A minibinder for dynein light chain

The target is a dynein light chain from Opisthokonta, and the binder is a miniprotein of 67 residues. Every structure described here is a model, and whether a mutation strengthens, weakens or preserves binding is decided by computation rather than measurement.

Target sequence: MSMQPVLKASDISPELKNDIFAISLKAVQEFSLEREIAGVVKKELDVKHGSTWHVIVGRSFGSYVTHEKGHFMYYYIGQLAFLVFKTA

Starting design: EPEAELTVYVYKDENGDTIMDVELKDLKTGEITKGRFNLDSDKGLEIEMKLPNGYYVYIYSAKAKKQ

Predicted complex (target, then binder):
């Protein structure tokens, strides 16, 4: 099984989704600590797609709820769960 | 394998600030760790929320890093 991301929920454009996956995959290949992974994903997204991005990384957390539409993505890479979203 | 449940509410408060309410639930014991974070704050936010069983999540919402 490859380290293919598993999308759980999103409200985001297909182009941005693909870029978030690509940035996240690179981060998990370069770093092992969740803090480092979250930091690099956030930094890359702020630079490439404008601020402000917020990144939550943990191992195998279950659910996600939001009331705001747009610019969020909840996904897994391996046993790491990601919640990524943007605010104005 | 999942032993925790993360619940996140994102909303605007009365001042127009974006608030993130976070609950991290231990699925074996039912214990809940809660946090409320202002995402529009000028402060950097780098937060570890930790359950008694050792599971945790990192929240990275920091303002731009100084060089």
């Amino acid at each position: 099984m490859s380290m293919q991301p598993v999308l759980k929920a999103s409200d985001i454009s297909p182009e941005l989704k693909n870029d978030i996956f690509a940035i996240s995959l690179k981060a998990v290949q370069e770093f092992s600590l969740e803090r480092e992974i979250a930091g690099v994903v956030k930094k890359e997204l702020d630079v490439k797609h404008g601020s402000t991005w917020h990144v939550i990384v943990g191992r195998s957390f279950g659910s996600y709820v939001t009331h705001e539409k747009g610019h969020f993505m909840y996904y897994y890479i391996g046993q790491l769960a990601f919640l990524v979203f943007k605010t104005a | 394998e999942p032993e925790a449940e993360l619940t996140v509410y994102v909303y605007k408060d009365e001042n127009g600030d974006t608030i993130m309410d976070v609950e991290l639930k231990d699925l074996k014991t039912g214990e809940i760790t809660k946090g409320r974070f202002n995402l529009d704050s000028d402060k950097g936010l780098e937060i570890e929320m930790k359950l008694p069983n050792g599971y945790y999540v990192y929240i990275y919402s920091a303002k731009a890093k100084k060089q």

The starting design meets the target with two strands. Binder strand 5 pairs with the target backbone at V55 and V57, and its Y56, Y58 and Y60 lie against the target helix that runs through E34 and K42. Binder strand 1 follows the target from G62 to H67. Between them, binder L6, V8, V10, M20, L39, V57 and I59 cover a largely nonpolar surface formed by target H54, I56, F61, L83 and F85. Each mutant is compared with the parent sequence, meaning the best design so far.

1. Binding is examined for the mutant Y60->Q, S61->T, A62->V, and the predicted result is a loss relative to the parent sequence. In the parent, Y60 rests on target A38, G39 and K42, S61 hydrogen-bonds to target H54, and the backbone of A62 bonds to target K42. The mutant cannot be placed reliably. Adjacent branched side chains may be awkward just beyond the end of strand 5, but the three mutations cannot be judged separately.

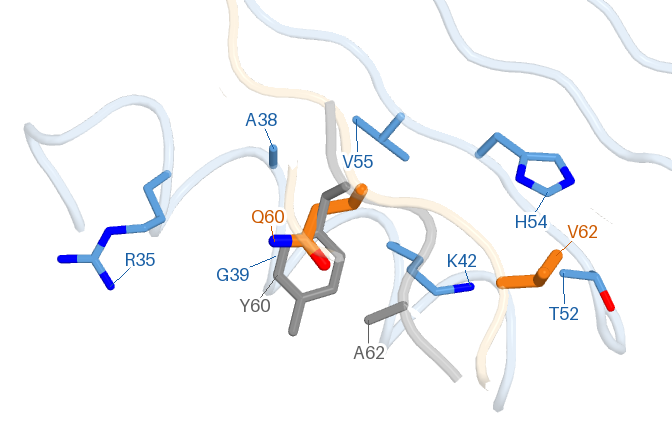
Y60->Q and A62->V near target A38, G39 and K42, with old side chains in gray, new ones in orange and target residues in blue. Only one of the repeated predictions is pictured each time, with dashes for its possible hydrogen bonds; the text goes by what most predictions agree on, which may be fewer bonds.

2. If the binder acquires L6->I, V8->I and V57->L, the complex is expected to be less stable. Binder L6 and V57 both touch target I56 and F61, while V8 touches target L83. The replacements are just as hydrophobic, yet no trustworthy binding mode emerges, which suggests that this patch is sensitive to side-chain shape.

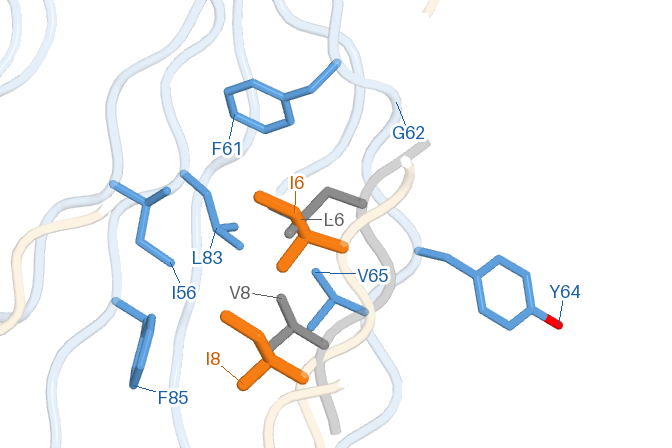
L6->I and V8->I beside target I56, F61 and L83.

3. Setting E3->A, L39->N and Y56->F against the parent sequence gives a large predicted advantage to the parent. Binder E3 only grazes target S60, but L39 lies on target H54 and F85, and Y56 hydrogen-bonds to target E34. The mutant's position on the target is uncertain. It gives up both a nonpolar side chain and a hydroxyl group, and either could matter.

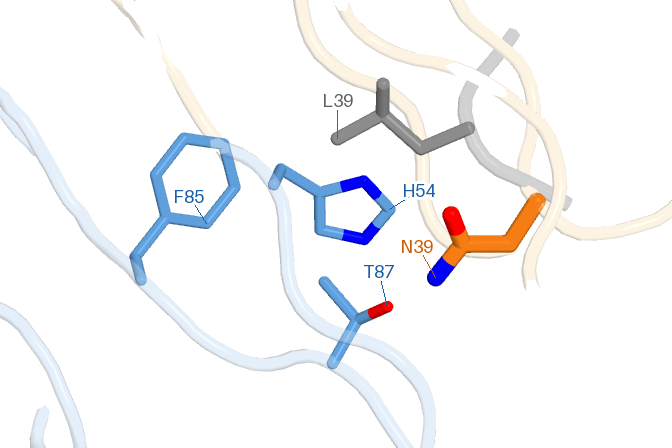
L39->N near target H54 and F85, with the mutant laid onto the earlier design's pose.

4. The binder is modified by L39->Q alone, and its predicted affinity falls sharply. The leucine sits in a loop against the rings of target H54 and F85, and with glutamine the model no longer settles on a dependable complex. A polar amide is probably a poor partner for these ring faces, which could also account for the asparagine mutant.

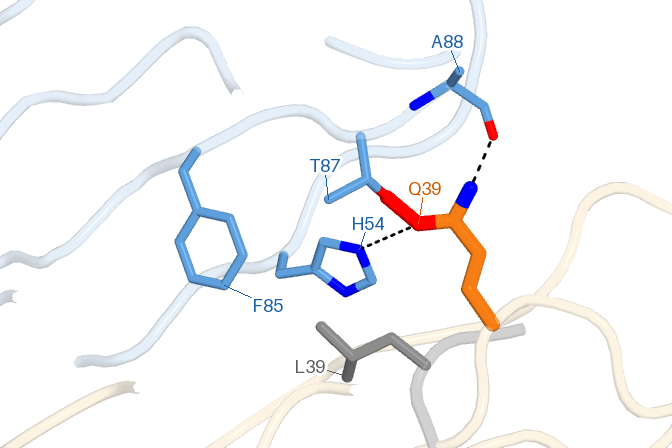
L39->Q near target H54, F85 and T87.

5. With A62->E in place, modelled binding is weaker than for the parent sequence. A glutamate near target K42 might seem to invite a salt bridge, but the model shows only the backbone hydrogen bond that alanine already makes. Binder E3 even gains a backbone bond to target S60, so the contacts do not explain the loss.

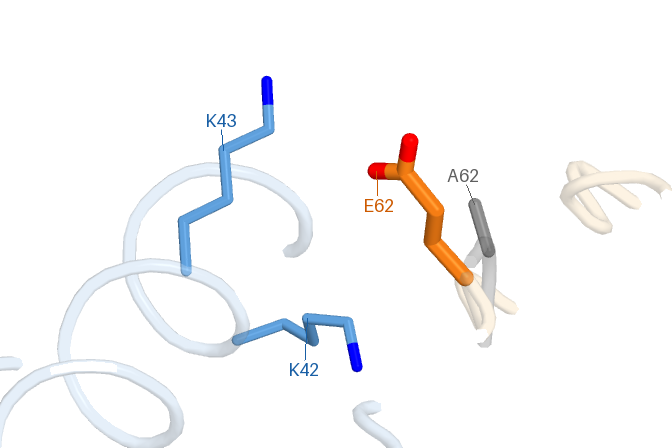
A62->E beside target K42 and K43.

6. For the mutant Y56->K, the computed result is a gain in binding over the parent sequence. The tyrosine touches and hydrogen-bonds to target E34, whereas the lysine merely brushes target G58 and R59. Binder E3 again bonds to target S60, as it does in the weaker A62->E mutant. A positive charge in the vicinity of the acidic E34 may help, but no salt bridge appears and the cause remains unclear. This mutant becomes the parent sequence.

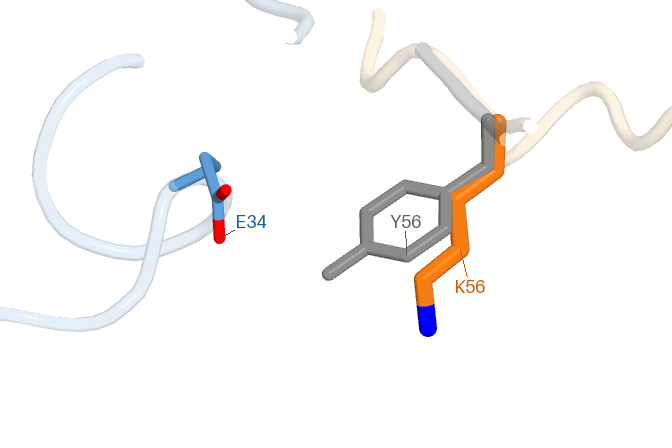
Y56->K and target E34.

7. Given E3->F, L6->S and Y60->F, the complex is predicted to be far less stable, and its geometry is unresolved. In the parent, E3 bonds to the backbone of target S60, L6 covers target I56 and F61, and Y60 lies along the target helix from A38 to K43. Putting a small, polar serine on a hydrophobic patch is the most plausible cause, although it is not tested alone.

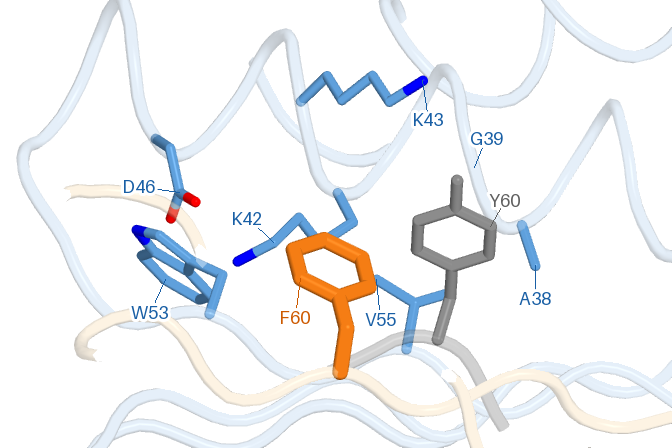
Y60->F near target A38, G39, K42 and K43, with the mutant laid onto the earlier design's pose.

8. Between the mutant E3->K, L6->I, V57->L and the parent sequence, the prediction strongly favors the parent. Neither the bond from binder E3 to target S60 nor the contacts with target I56 and F61 can be confirmed, since the mutant has no reliable placement. L6->I and V57->L also occur in mutant 2, so at least one of them probably fits this surface badly.

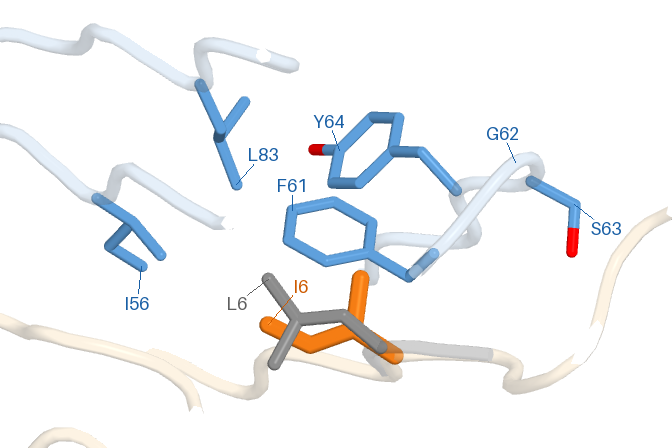
L6->I beside target I56, F61 and L83.

9. When the binder is altered by E5->L, K12->R and Y55->G, its computed affinity drops steeply. L5 makes fuller contact than the glutamate, lying on target G62 and S63, and binder A62 regains its bond to target K42. However, position 12 loses a backbone hydrogen bond to target E68, position 55 loses its contact with target R59, and binder V57 leaves target I56. Glycine is a poor strand former and may loosen strand 5.

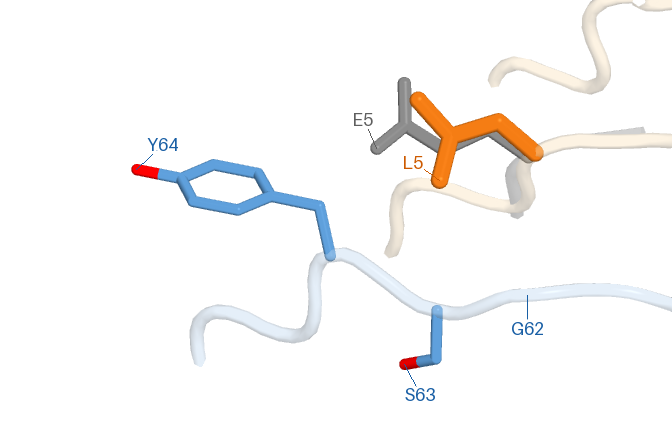
E5->L beside target G62, S63 and Y64.

10. With Y55->K alone, binding is predicted to be weaker than for the parent sequence. The tyrosine rests on target R59, while the lysine finds no lasting partner. Strand 1 also changes its pairing: binder L6 bonds to target S63 in place of G62, binder V8 bonds to target V65 in place of Y64, and binder Y9 leaves target T66. An aromatic ring is a good partner for arginine, and its removal may unsettle the wider interface.

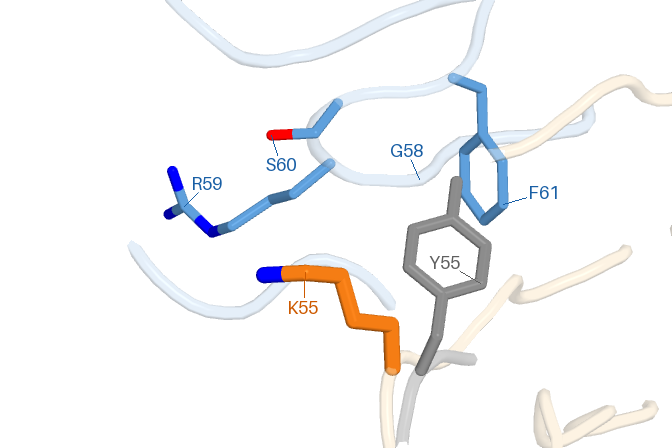
Y55->K near target G58, R59 and S60.

11. Binding is assessed for the mutant E3->K, E5->Q, Y55->I, and the model reports a loss relative to the parent sequence. K3 keeps the backbone bond to target S60, Q5 skims target S63 and Y64, and binder A62 bonds to target K42. I55 fails to hold the contact with target R59. Isoleucine is uncharged and suits strands, so the missing ring offers a common explanation for the losses involving this position.

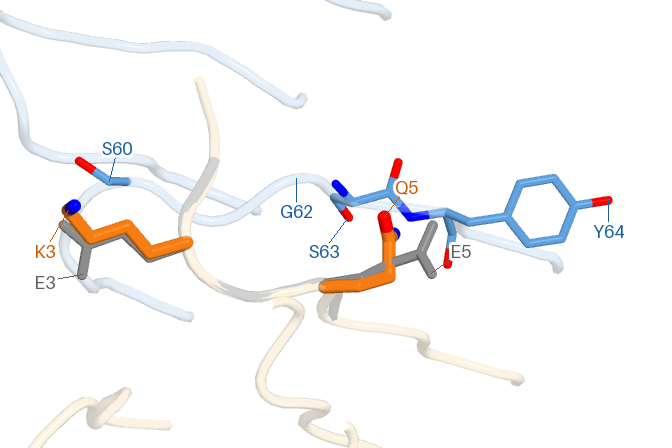
E3->K and E5->Q near target S60, G62, S63 and Y64.

12. If the binder takes on P2->L, the complex is expected to be about as stable as before. Leucine lies on target G62 just as proline does, although binder V10 loses a backbone bond to target T66. This loop position appears to accept either side chain, and the parent sequence stands.

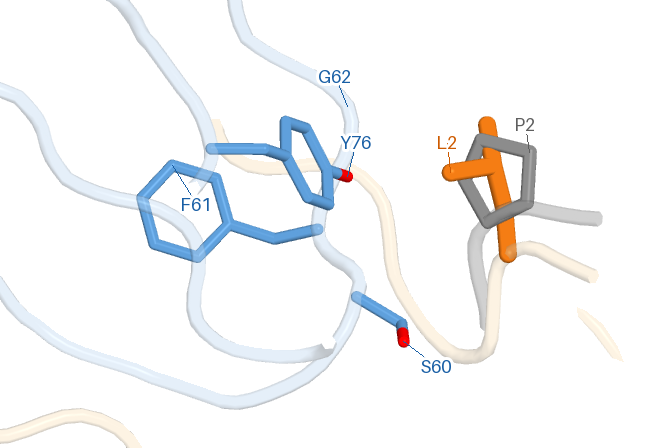
P2->L near target S60, F61 and G62.

13. Comparing T7->D, E46->W and S61->Y with the parent sequence leaves the parent far ahead in predicted binding. There, T7 lightly touches target Y64, E46 lies against the oppositely charged target R35, and S61 hydrogen-bonds to target H54. The mutant yields no credible arrangement. Its two large rings may crowd these polar sites, but no single mutation can be blamed.

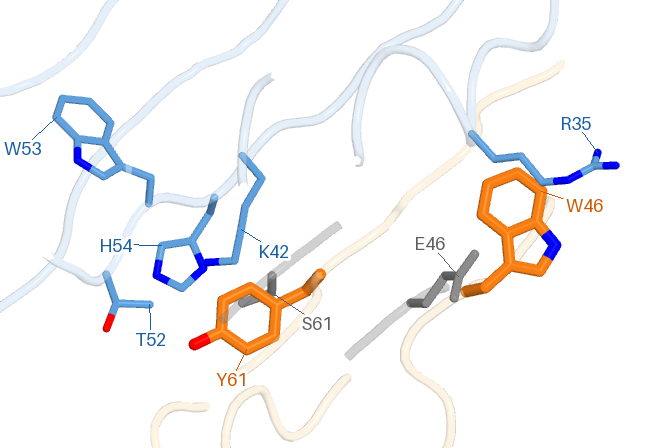
S61->Y and E46->W near target H54 and R35.

14. The binder is modified by P2->L, E5->M and Y60->D, and its predicted affinity rises. L2 stays on target G62, and M5 lies across target G62 and S63, where the glutamate makes little contact. D60 gives up the tyrosine's contacts with target G39 and K43, but keeps those with A38 and K42 and the backbone pairing with V55. Binder A62 bonds to target K42 as well. An acid may suit this lysine-bearing stretch of helix, and methionine offers a flexible nonpolar surface. Since P2->L is neutral alone, the gain probably comes from one or both of the others. All three enter the parent sequence.

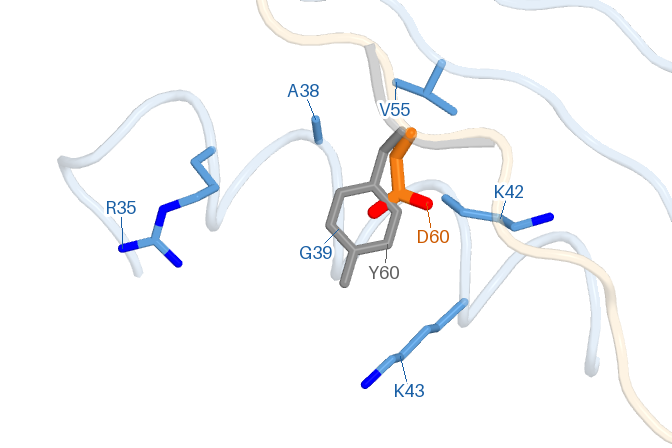
Y60->D beside target A38, G39, K42 and K43.

15. With T7->D, Y9->L and A62->N in place, computed binding is about the same as for the parent sequence. D7 makes closer contact with target Y64 than the threonine does, L9 largely withdraws from target T66, and N62 keeps the backbone bond to target K42. Small effects may be cancelling, and the mutations are not retained.

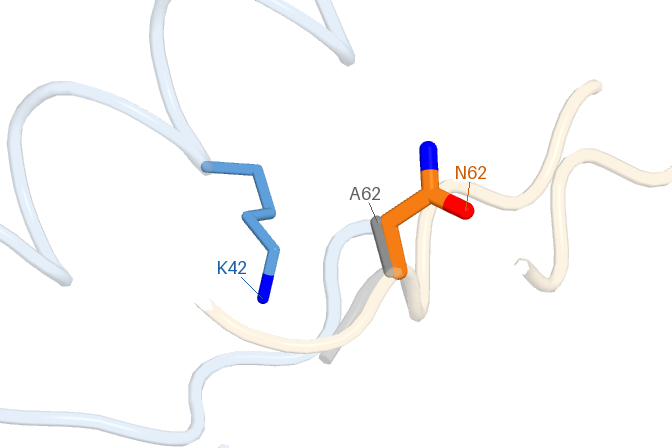
A62->N beside target K42.

16. For the mutant Y9->H, N53->S, V57->I, the predicted result is a gain in binding over the parent sequence. H9 preserves the contact with target T66, and position 53 has no persistent target contact before or after. I57 touches target I56 but gives up G58 and F61, while binder D60 now reaches target G39. Isoleucine keeps the beta-branching of valine, which leucine lacks, and may therefore suit strand 5, but the contacts do not reveal which mutation helps. All three are carried forward.

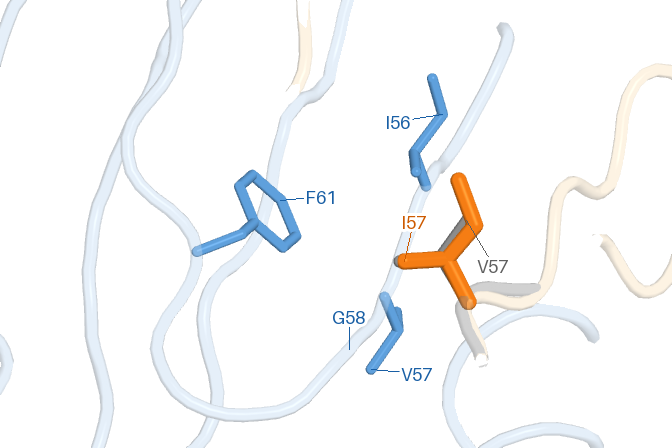
V57->I beside target I56, G58 and F61.

17. Should the binder acquire A4->I, H9->Y and Y55->N, the complex is predicted to be much less stable. I4 keeps the backbone bond to target G62 and adds contact with target F61, and Y9 touches target T66 as the histidine does. N55 loses both the tyrosine's contact with target R59 and its hydrogen bond to that residue's backbone, and binder V10 leaves target H67. The earlier mutants point to position 55 as the likeliest cause.

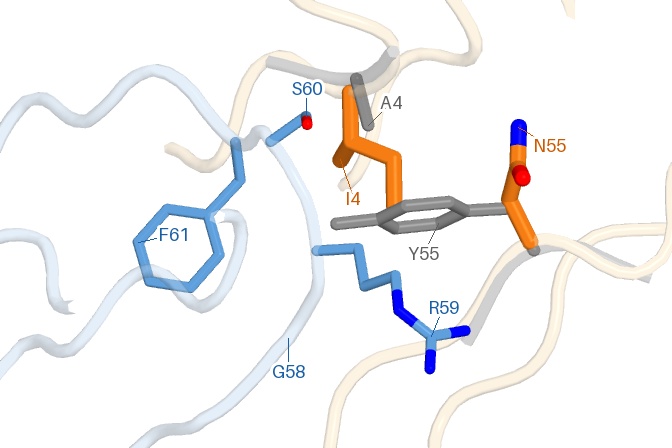
A4->I and Y55->N near target R59, S60 and F61.

18. Weighing L39->Y against the parent sequence gives a wide predicted margin to the parent. The leucine lies on target H54 and F85, whereas the tyrosine mutant cannot be positioned with confidence. Tyrosine is larger and carries a hydroxyl. Taken with asparagine and glutamine, it suggests that this site prefers a compact, wholly nonpolar side chain.

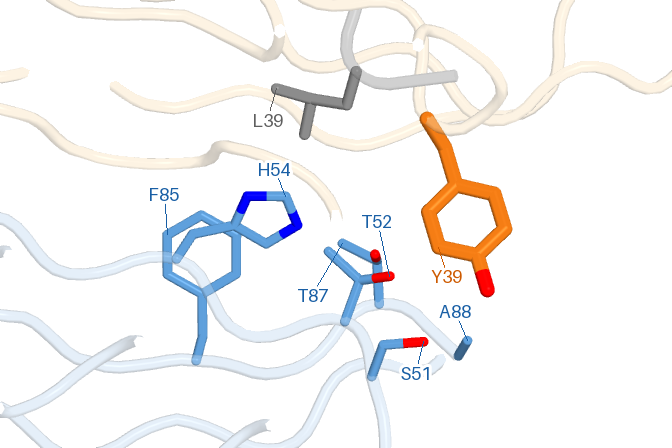
L39->Y near target H54, F85 and T87.

The best design overall is mutant 16, which carries P2->L, E5->M, Y9->H, N53->S, Y56->K, V57->I and Y60->D. It is predicted to bind far better than the starting design, and its interface is modelled with confidence.

Final design: ELEAMLTVHVYKDENGDTIMDVELKDLKTGEITKGRFNLDSDKGLEIEMKLPSGYKIYIDSAKAKKQ

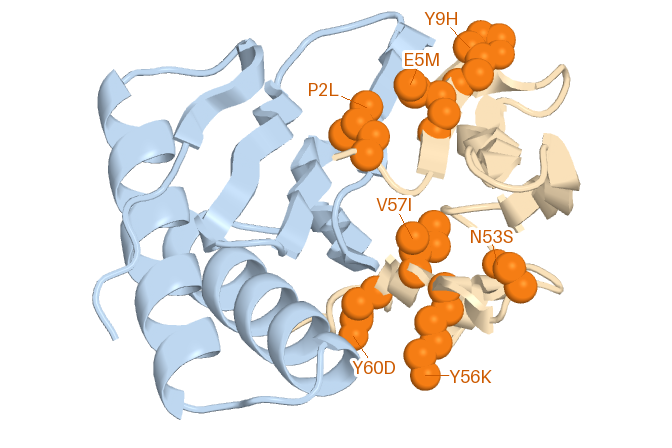
The whole final complex, with the target in pale blue, the binder in pale orange and side chains that differ from the start as orange spheres.

For this target, the predictions favor a binder that pairs backbones along two edges: binder positions 4, 6, 8 and 10 with target G62, Y64 and T66, and binder positions 58 and 60 with target V57 and V55. Between these edges they favor aliphatic side chains, with binder L6, I57 and I59 on target I56 and binder V8, V10 and M20 on target L83 and F85. The clearest preferences are for leucine at binder position 39, against target H54 and F85, and tyrosine at position 55, against target R59. Lysine is preferred to tyrosine at binder position 56, while M5, H9, S53, I57 and D60 have support only in combination.

The predictions weigh against polar or bulky residues at binder position 39, removal of the ring at 55 and glutamate at 62. Less certainly, they disfavor serine at 6, the pairing of L6->I with V57->L, and large aromatics together at 46 and 61.